User: What chemical problem does this site on XisI, a protein from Cyanobacteriota, pose for an antibody Fv?

Target sequence: MDKLTQYREAVQKLLSQYASDDHSDDQVEVQLIFDVDRDHYQWMNVGWQGFDRVYRCIIHIDIKDGKIWIQQNLTDQNPAEELIKMGVAREDIVLGLQPPYKRPYTDYGVA

Starting Fv: VH: EVTLKESGPALVKPTQTLTLTCTFSGFSLRYTNFNAGWIRQPPGKALEWLANILPGGLKVYNPSLKNRLTISKDTSKNQVVLTMTNMDPVDTATYYCARQGSDEFSVWGQGTMVTVSS VL: DIQMTQSPSSLSASVGDRVTITCLASEDISNRLAWYQQKPGKAPKLLIYAADKLESGVPSRFSGSGSGTDYTLTISSLQPEDFATYYCQQAMPNSFTFGGGTKVEIK

Predicted structure:
């Protein structure tokens, strides 16, 4: 199994596990949006809480040039460390949420 | 208006683990990017940074204390949590939580005094 | 780890005096520096961020300057409410080190 296939499987498995553990509201749908052709992976919450519209990206992960980019994470979890436990190399993870000048100080990869 | 309040034990025995909570009011930690951290001040001494939790869950620690510290957030309780292991009398201090803007600590809690003695 | 050397550790001044406090960083911190005021029994209050930018609500008699490793807080005309301890803080991404503090006392 090549590295890219492994990384795609790891990302999809991770987001599926996180989403299945989220049971916060019957009126809010958890949507997993996996574009495997372009390597964009999202967990979205879509719905209503009373009169409040819920439309929110909870986690967004991209794969670009053989690296996994954590673009958004609004959970209490650490997707980067979970991906490492799944066999992803630490240097292949980029914290896209951090501005470029901070990334060398994160002990993860840089792009 | 955003306010922060520290809570935890006022007295801890040497070698015990300290757990402090920082409760946010006027701002929800759930589904938001935020920066927050912990700073302590021994009586009559300078401020000392302990740890930050940054957007996306990145955690940074004071290198001299990193093996003793854990920072996390609990969005169900709207709290940031600090755990410090193997407490010693030199760790006696007022502990502050603070919300960080870009690089600065812009909103501070009132602080909570923790005394470490037998 | 970046060390911050703050000087003086204390000073005595009169109302109306110009007060200057300095911080020296052990390496270039690229203006990632903040200044705080702390009164006894109170939490620190942010005065200056990004080396020279005044926080909202802070009187204009406070100013920050400097670059590289050398930074200065100036109080142009000291007021009674300004007697406090002042701290600098560097904010390079992997640490947030404070200076040792400067206590400003009434002469």
């Amino acid at each position: 199994m090549d590295k890219l296939t492994q990384y795609r499987e790891a990302v999809q498995k991770l987001l599926s596990q996180y989403a299945s553990d989220d049971h916060s509201d019957d009126q809010v749908e958890v949507q997993l949006i996996f574009d495997v052709d372009r390597d964009h992976y999202q967990w979205m919450n879509v719905g209503w809480q009373g009169f409040d519209r819920v439309y929110r990206c909870i986690i967004h992960i991209d794969i670009k040039d053989g690296k996994i980019w954590i673009q958004q994470n609004l959970t209490d979890q650490n997707p980067a460390e979970e991906l490492i436990k799944m066999g992803v190399a630490r240097e292949d993870i980029v914290l896209g949420l951090q501005p470029p000048y901070k990334r060398p100080y994160t002990d993860y990869g840089v792009a | 208006e955003v306010t922060l309040k520290e809570s935890g034990p006022a007295l801890v025995k040497p070698t015990q683990t300290l757990t402090l909570t920082c409760t946010f009011s006027g701002f929800s930690l759930r589904y938001t990017n935020f920066n927050a951290g912990w700073i302590r001040q021994p009586p009559g001494k300078a401020l000392e940074w302990l740890a930050n939790i940054l957007p996306g869950g990145l955690k940074v620690y004071n290198p001299s204390l990193k093996n003793r510290l854990t920072i996390s957030k609990d969005t169900s309780k709207n709290q940031v949590v600090l755990t410090m292991t193997n407490m010693d009398p030199v760790d006696t201090a007022t502990y502050y939580c603070a919300r960080q803007g870009s690089d600065e600590f812009s909103v501070w809690g009132q602080g909570t005094m923790v005394t470490v003695s037998s | 780890d970046i060390q911050m050397t703050q000087s003086p550790s204390s000073l005595s001044a009169s109302v109306g005096d110009r007060v200057t406090i300095t911080c020296l960083a052990s390496e270039d911190i690229s203006n990632r520096l903040a200044w705080y005021q702390q009164k006894p029994g109170k939490a620190p209050k942010l005065l200056i961020y990004a080396a020279d930018k005044l926080e909202s609500g802070v009187p204009s008699r406070f100013s920050g300057s400097g670059s590289g490793t050398d930074y200065t807080l100036t109080i142009s005309s000291l007021q009674p409410e300004d007697f406090a301890t002042y701290y600098c803080q560097q904010a390079m991404p992997n640490s947030f080190t404070f200076g040792g503090g400067t206590k400003v006392e009434i002469k």

Model: The site mixes exposed leucines and tyrosines with charged side chains, amides and loop backbone. A binder has to cover the greasy parts while giving any polar group it buries a partner to replace water. All structures and binding effects here are predictions from scoring modelled interfaces, not measurements. Residues are numbered sequentially along each chain.

User: The first trial combines heavy-chain T32L, L54S and P55H. What happens?

Model: Predicted binding is reduced, so the starting design remains the current lead. There, heavy-chain T32 grazes target L74, heavy-chain L54 grazes target Q98, and the backbone of heavy-chain P55 hydrogen-bonds to that same glutamine. The variant cannot be placed reliably on the target. Losing proline's rigidity may loosen CDR-H2, but any of the mutations could be responsible.

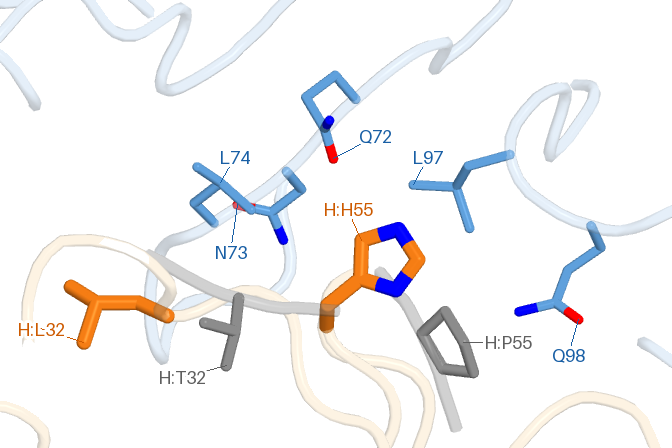
Heavy-chain P55H and T32L near target Q72, N73, L74, L97 and Q98, with old side chains gray, new ones orange and target residues blue. Dashes in these pictures mark polar contacts in a single prediction; the description keeps to bonds found in a majority of the models.

User: What about light-chain A91G?

Model: It is superior by the score and becomes the current lead. Neither residue at this CDR-L3 position keeps a consistent contact with the target, so contacts do not explain the gain. Removing the methyl group may let the loop settle differently.

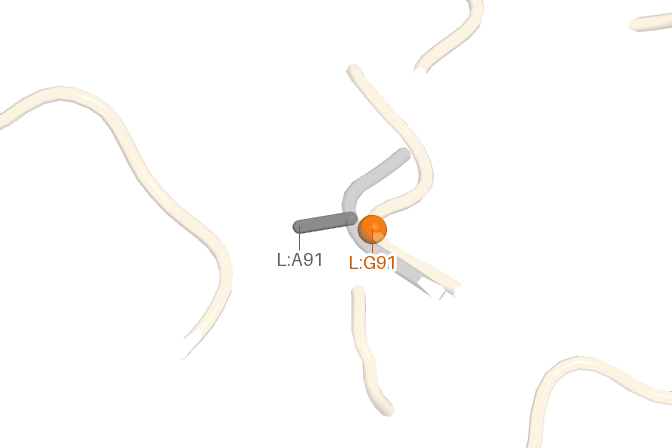
Light-chain A91G, with no target residue close enough to be drawn.

User: And heavy-chain N33W and D103Y with light-chain P93A?

Model: Predicted binding is greatly reduced, and the set is dropped. In the current lead, heavy-chain N33 hydrogen-bonds to target Q72, heavy-chain D103 does so to target Y101, and light-chain P93 rests against target Y101, K102 and Y105. No dependable binding geometry emerges for the variant. Bulky aromatics plausibly disrupt the places where small polar groups fit, though the alanine may also contribute.

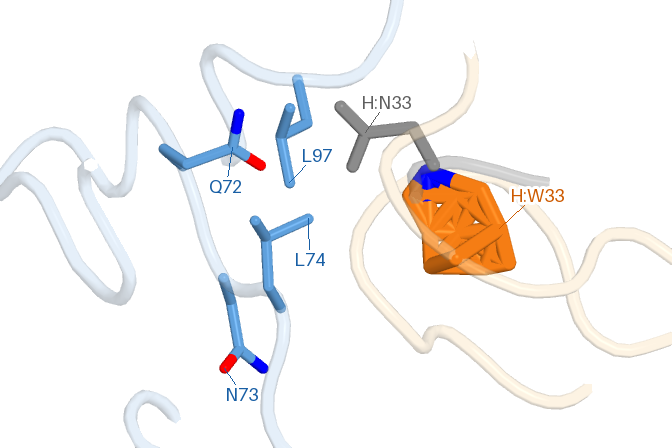
Heavy-chain N33W, laid onto the earlier design's pose, with target Q72, N73, L74 and L97.

User: How does heavy-chain L58I fare?

Model: It is inferior by the score, so leucine stays. This CDR-H2 residue lies against target L95, Q98 and T106, while the isoleucine variant's placement is uncertain. The two side chains are equal in size, which suggests that shape matters: isoleucine branches closer to the backbone.

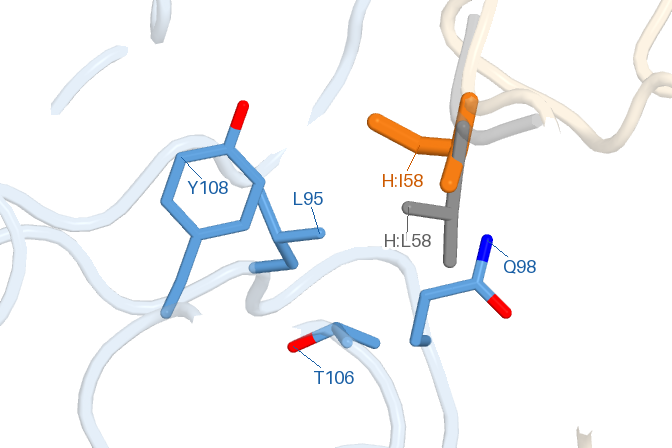
Heavy-chain L58I beside target L95, Q98, T106 and Y108.

User: What comes of heavy-chain G57N with light-chain R32K and N94L?

Model: Predicted binding is improved, and all three enter the current lead. Heavy-chain G57 has no stable contact, whereas asparagine lies against target D76 and Q77 and hydrogen-bonds to their backbone. Light-chain K32 meets target Y101, as the arginine does. Light-chain L94 keeps the contact with target Y105 and adds target T106. An amide suits exposed backbone and leucine suits an aromatic ring, but this trial cannot divide the credit.

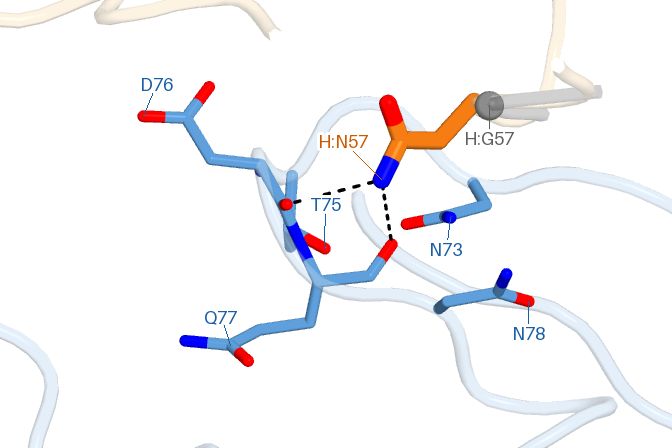
Heavy-chain G57N with target N73, T75, D76, Q77 and N78.

User: What does heavy-chain S102N do?

Model: It leaves predicted binding essentially unchanged and is not kept. This CDR-H3 serine only brushes target K102, and asparagine brushes target Y101 and K102. Both seem too peripheral to matter much.

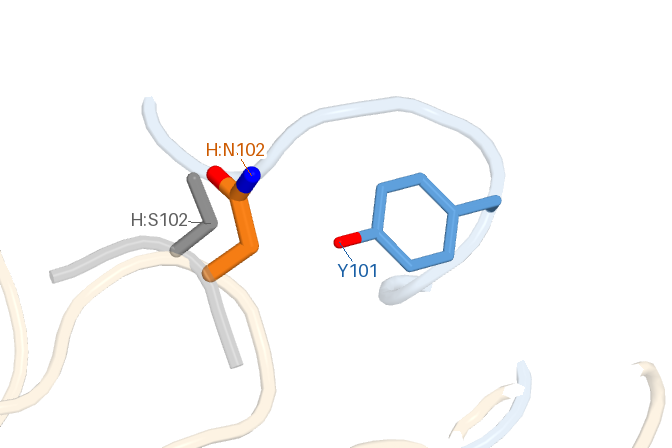
Heavy-chain S102N near target Y101.

User: And heavy-chain G56L?

Model: The variant is inferior by the score, so glycine remains. The glycine backbone hydrogen-bonds to target N73. Leucine instead presses against target I70, Q72, N73, L95 and L97, and heavy-chain Y31, N33 and L58 gain packing too. The added contact apparently fails to compensate for the lost bond, or for strain in a turn suited to glycine.

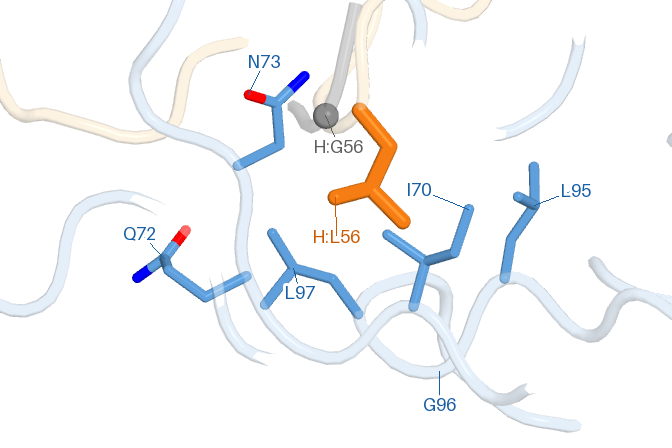
Heavy-chain G56L among target I70, Q72, N73, L95 and L97.

User: What is the result for heavy-chain L54E?

Model: It is about level by the score, and the current lead stands. Glutamate replaces a glancing contact with target Q98 by a salt bridge to target K102. Meanwhile, heavy-chain N57 loses its packing against target Q77, and heavy-chain K73 loses a hydrogen bond to the target T75 backbone. Those losses, plus the cost of stripping water from a charge, may cancel the gain.

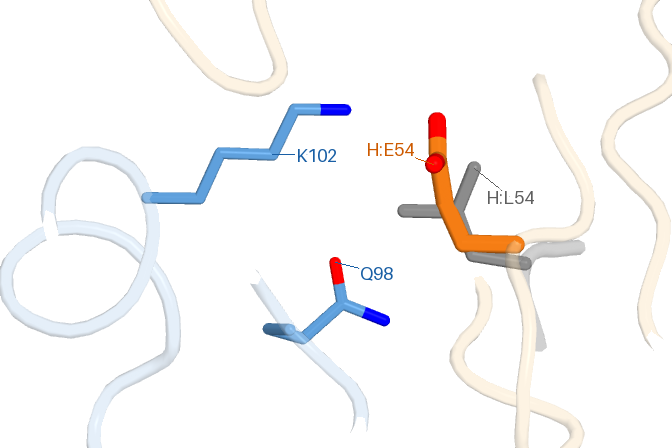
Heavy-chain L54E with target Q98 and K102.

User: How about heavy-chain G56R?

Model: Predicted binding is sharply reduced, and glycine again stays. Where glycine bonds through its backbone to target N73, arginine yields no trustworthy complex to inspect. Taken with the leucine result, this suggests that the position tolerates large side chains poorly, especially a long, charged one.

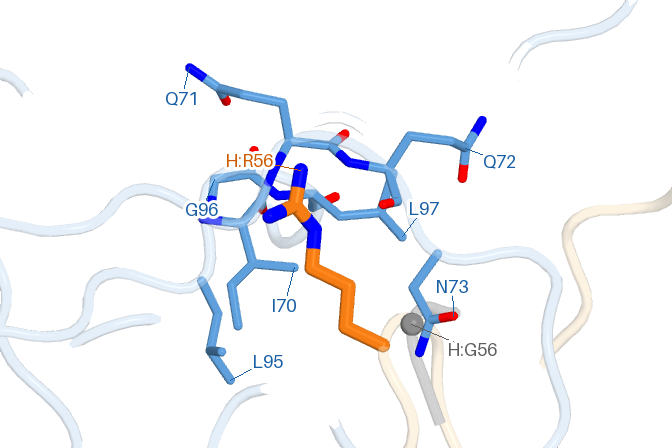
Heavy-chain G56R, laid onto the earlier design's pose, with target I70, Q72, N73, L95 and L97.

User: What happens with heavy-chain N57Q?

Model: Predicted binding is about unchanged, so asparagine is retained. The longer glutamine touches target D76 and N78 but lacks the hydrogen bonds to the backbone of target D76 and Q77. The bonds from heavy-chain G56 to target N73 and from heavy-chain K73 to target T75 also disappear. The contacts do not explain the tie, which cautions against treating any of these bonds as essential.

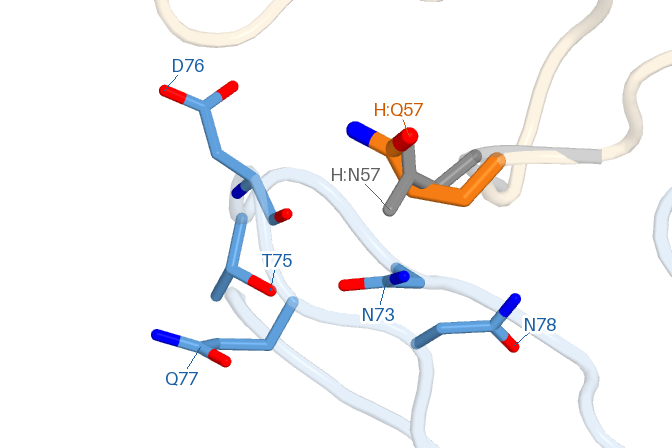
Heavy-chain N57Q beside target N73, T75, D76, Q77 and N78.

User: And heavy-chain Y31W?

Model: It is comparable by the score and is not adopted. Either ring at this CDR-H1 position leans on target R56 and I58, so the larger one finds no new partner. Elsewhere, heavy-chain N57 stops packing against target Q77.

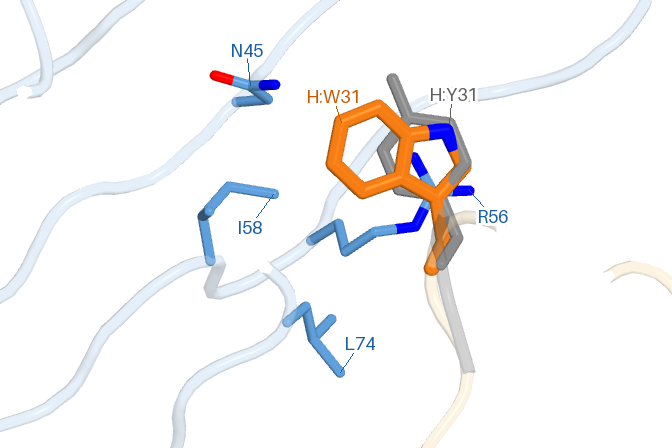
Heavy-chain Y31W near target N45, R56, I58 and L74.

User: What about heavy-chain Y31N?

Model: Predicted binding is again roughly unchanged, and tyrosine stays. Asparagine still reaches target R56 but gives up target I58. Heavy-chain K73 gains a salt bridge to target D76, while heavy-chain N57 loses its packing with target Q77. An aromatic ring appears optional here.

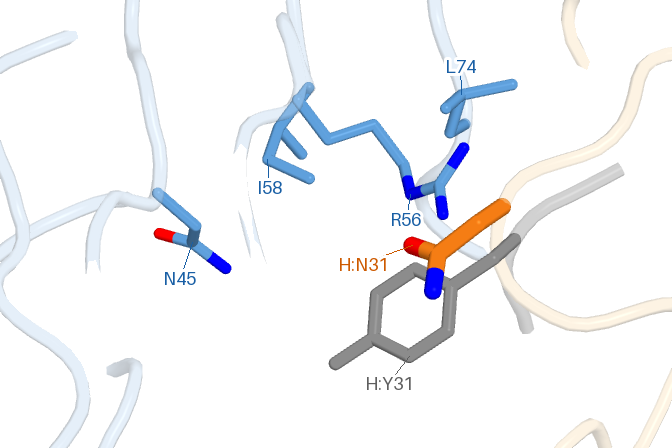
Heavy-chain Y31N near target N45, R56, I58 and L74.

User: How does light-chain P93T fare?

Model: It is far superior by the score and becomes the current lead. Proline lies against target Y101, K102 and Y105, whereas threonine keeps the contact with target Y105 and hydrogen-bonds through its backbone to target K102. Its neighbours engage too: the light-chain G91 backbone bonds to that lysine, and light-chain M92 meets target Y101. Freed from the proline ring, CDR-L3 may be better able to turn its carbonyls toward the lysine's positive charge.

Farther away, heavy-chain K73 trades its bond to target T75 for a salt bridge with target D76. Heavy-chain P55 loses its bond to target Q98, and heavy-chain N57 its packing against target Q77.

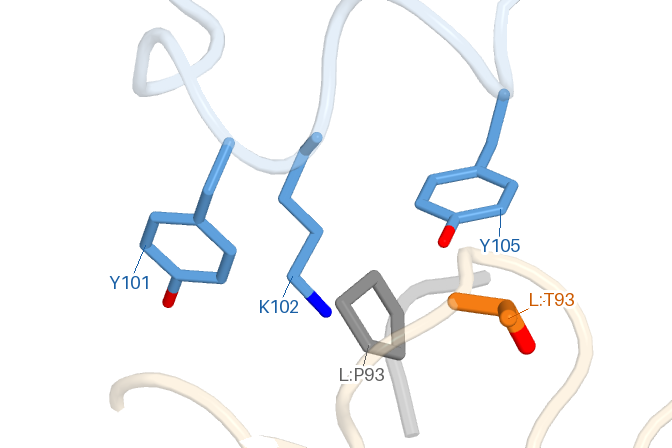
Light-chain P93T with target Y101, K102 and Y105.

User: What of heavy-chain L58W with light-chain K32R and G91A?

Model: Together they reduce predicted binding, and none is carried forward. The tryptophan keeps target L95 but exchanges target Q98 for target T106 and Y108. Light-chain R32 adds a hydrogen bond to target Y101, and light-chain A91 retains the backbone bond to target K102. However, heavy-chain D103 loses its bond to target Y101, and light-chain T93 its bond to target K102. Disturbing that network may be the cause, though no single mutation can be blamed.

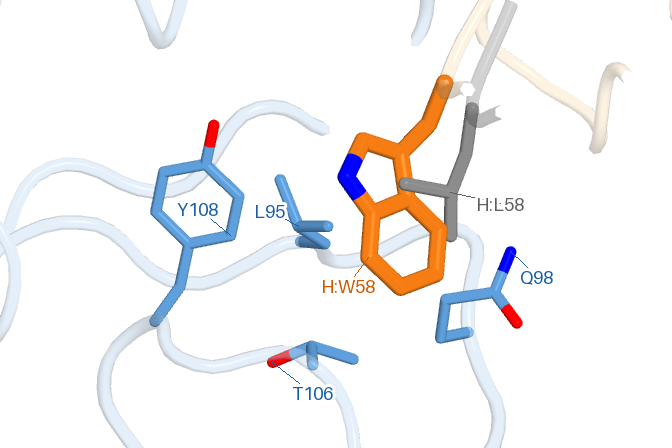
Heavy-chain L58W beside target L95, Q98, T106 and Y108.

User: And light-chain M92L?

Model: Predicted binding is effectively unchanged, so methionine remains. Methionine sits against target Y101, while leucine sits against target Y105 and bonds through its backbone to target K102. This looks like an even trade along the same helix.

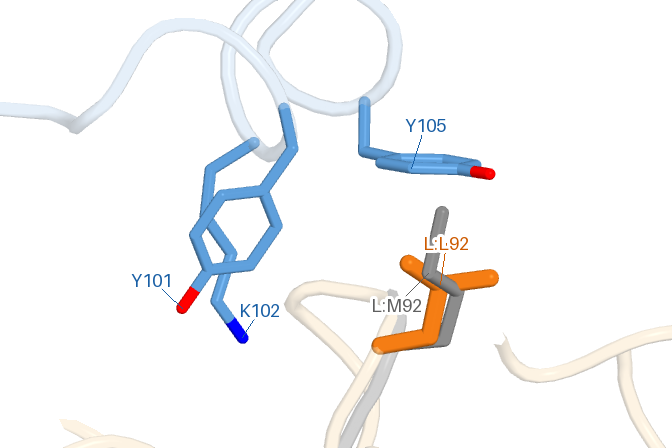
Light-chain M92L with target Y101, K102 and Y105.

User: Which design is best overall?

Model: The best carries heavy-chain G57N and light-chain R32K, A91G, P93T and N94L. It is far superior to the start by the score, and its interface is modelled with confidence.

Final Fv: VH: EVTLKESGPALVKPTQTLTLTCTFSGFSLRYTNFNAGWIRQPPGKALEWLANILPGNLKVYNPSLKNRLTISKDTSKNQVVLTMTNMDPVDTATYYCARQGSDEFSVWGQGTMVTVSS VL: DIQMTQSPSSLSASVGDRVTITCLASEDISNKLAWYQQKPGKAPKLLIYAADKLESGVPSRFSGSGSGTDYTLTISSLQPEDFATYYCQQGMTLSFTFGGGTKVEIK

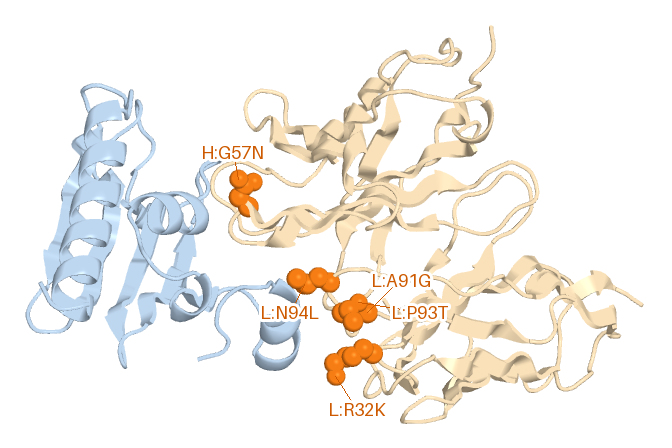
The whole final complex, with the target pale blue, the binder pale orange and side chains that differ from the start as orange spheres.

User: So what does this target want from a binder?

Model: At the target helix bearing Y101, K102, Y105 and T106, the predictions favor backbone hydrogen bonds to the lysine and nonpolar contact with the tyrosines. Glycine at light-chain 91 and threonine at light-chain 93 have the clearest support, since each helps as a single mutation. Light-chain K32 and L94 supply packing but are supported only as part of a group, and light-chain 92 accepts methionine or leucine. Heavy-chain D103 adds a carboxylate that pairs with target K102 and bonds to target Y101.

Along the target's strands and loops, the predictions favor glycine at heavy-chain 56, beside target N73, and leucine at heavy-chain 58, against target L95 and Q98. Heavy-chain P55 covers target L97, heavy-chain N33 bonds to target Q72, and heavy-chain framework K73 pairs with target D76. Either amide serves at heavy-chain 57, and heavy-chain 31, 54 and 102 tolerate the single mutations tried.

The predictions argue against bulk at heavy-chain 56, isoleucine at heavy-chain 58 and, less certainly, aromatics at heavy-chain 33 and 103. They favor preserving loop fit and the polar network around target Y101 and K102 over simply adding contact.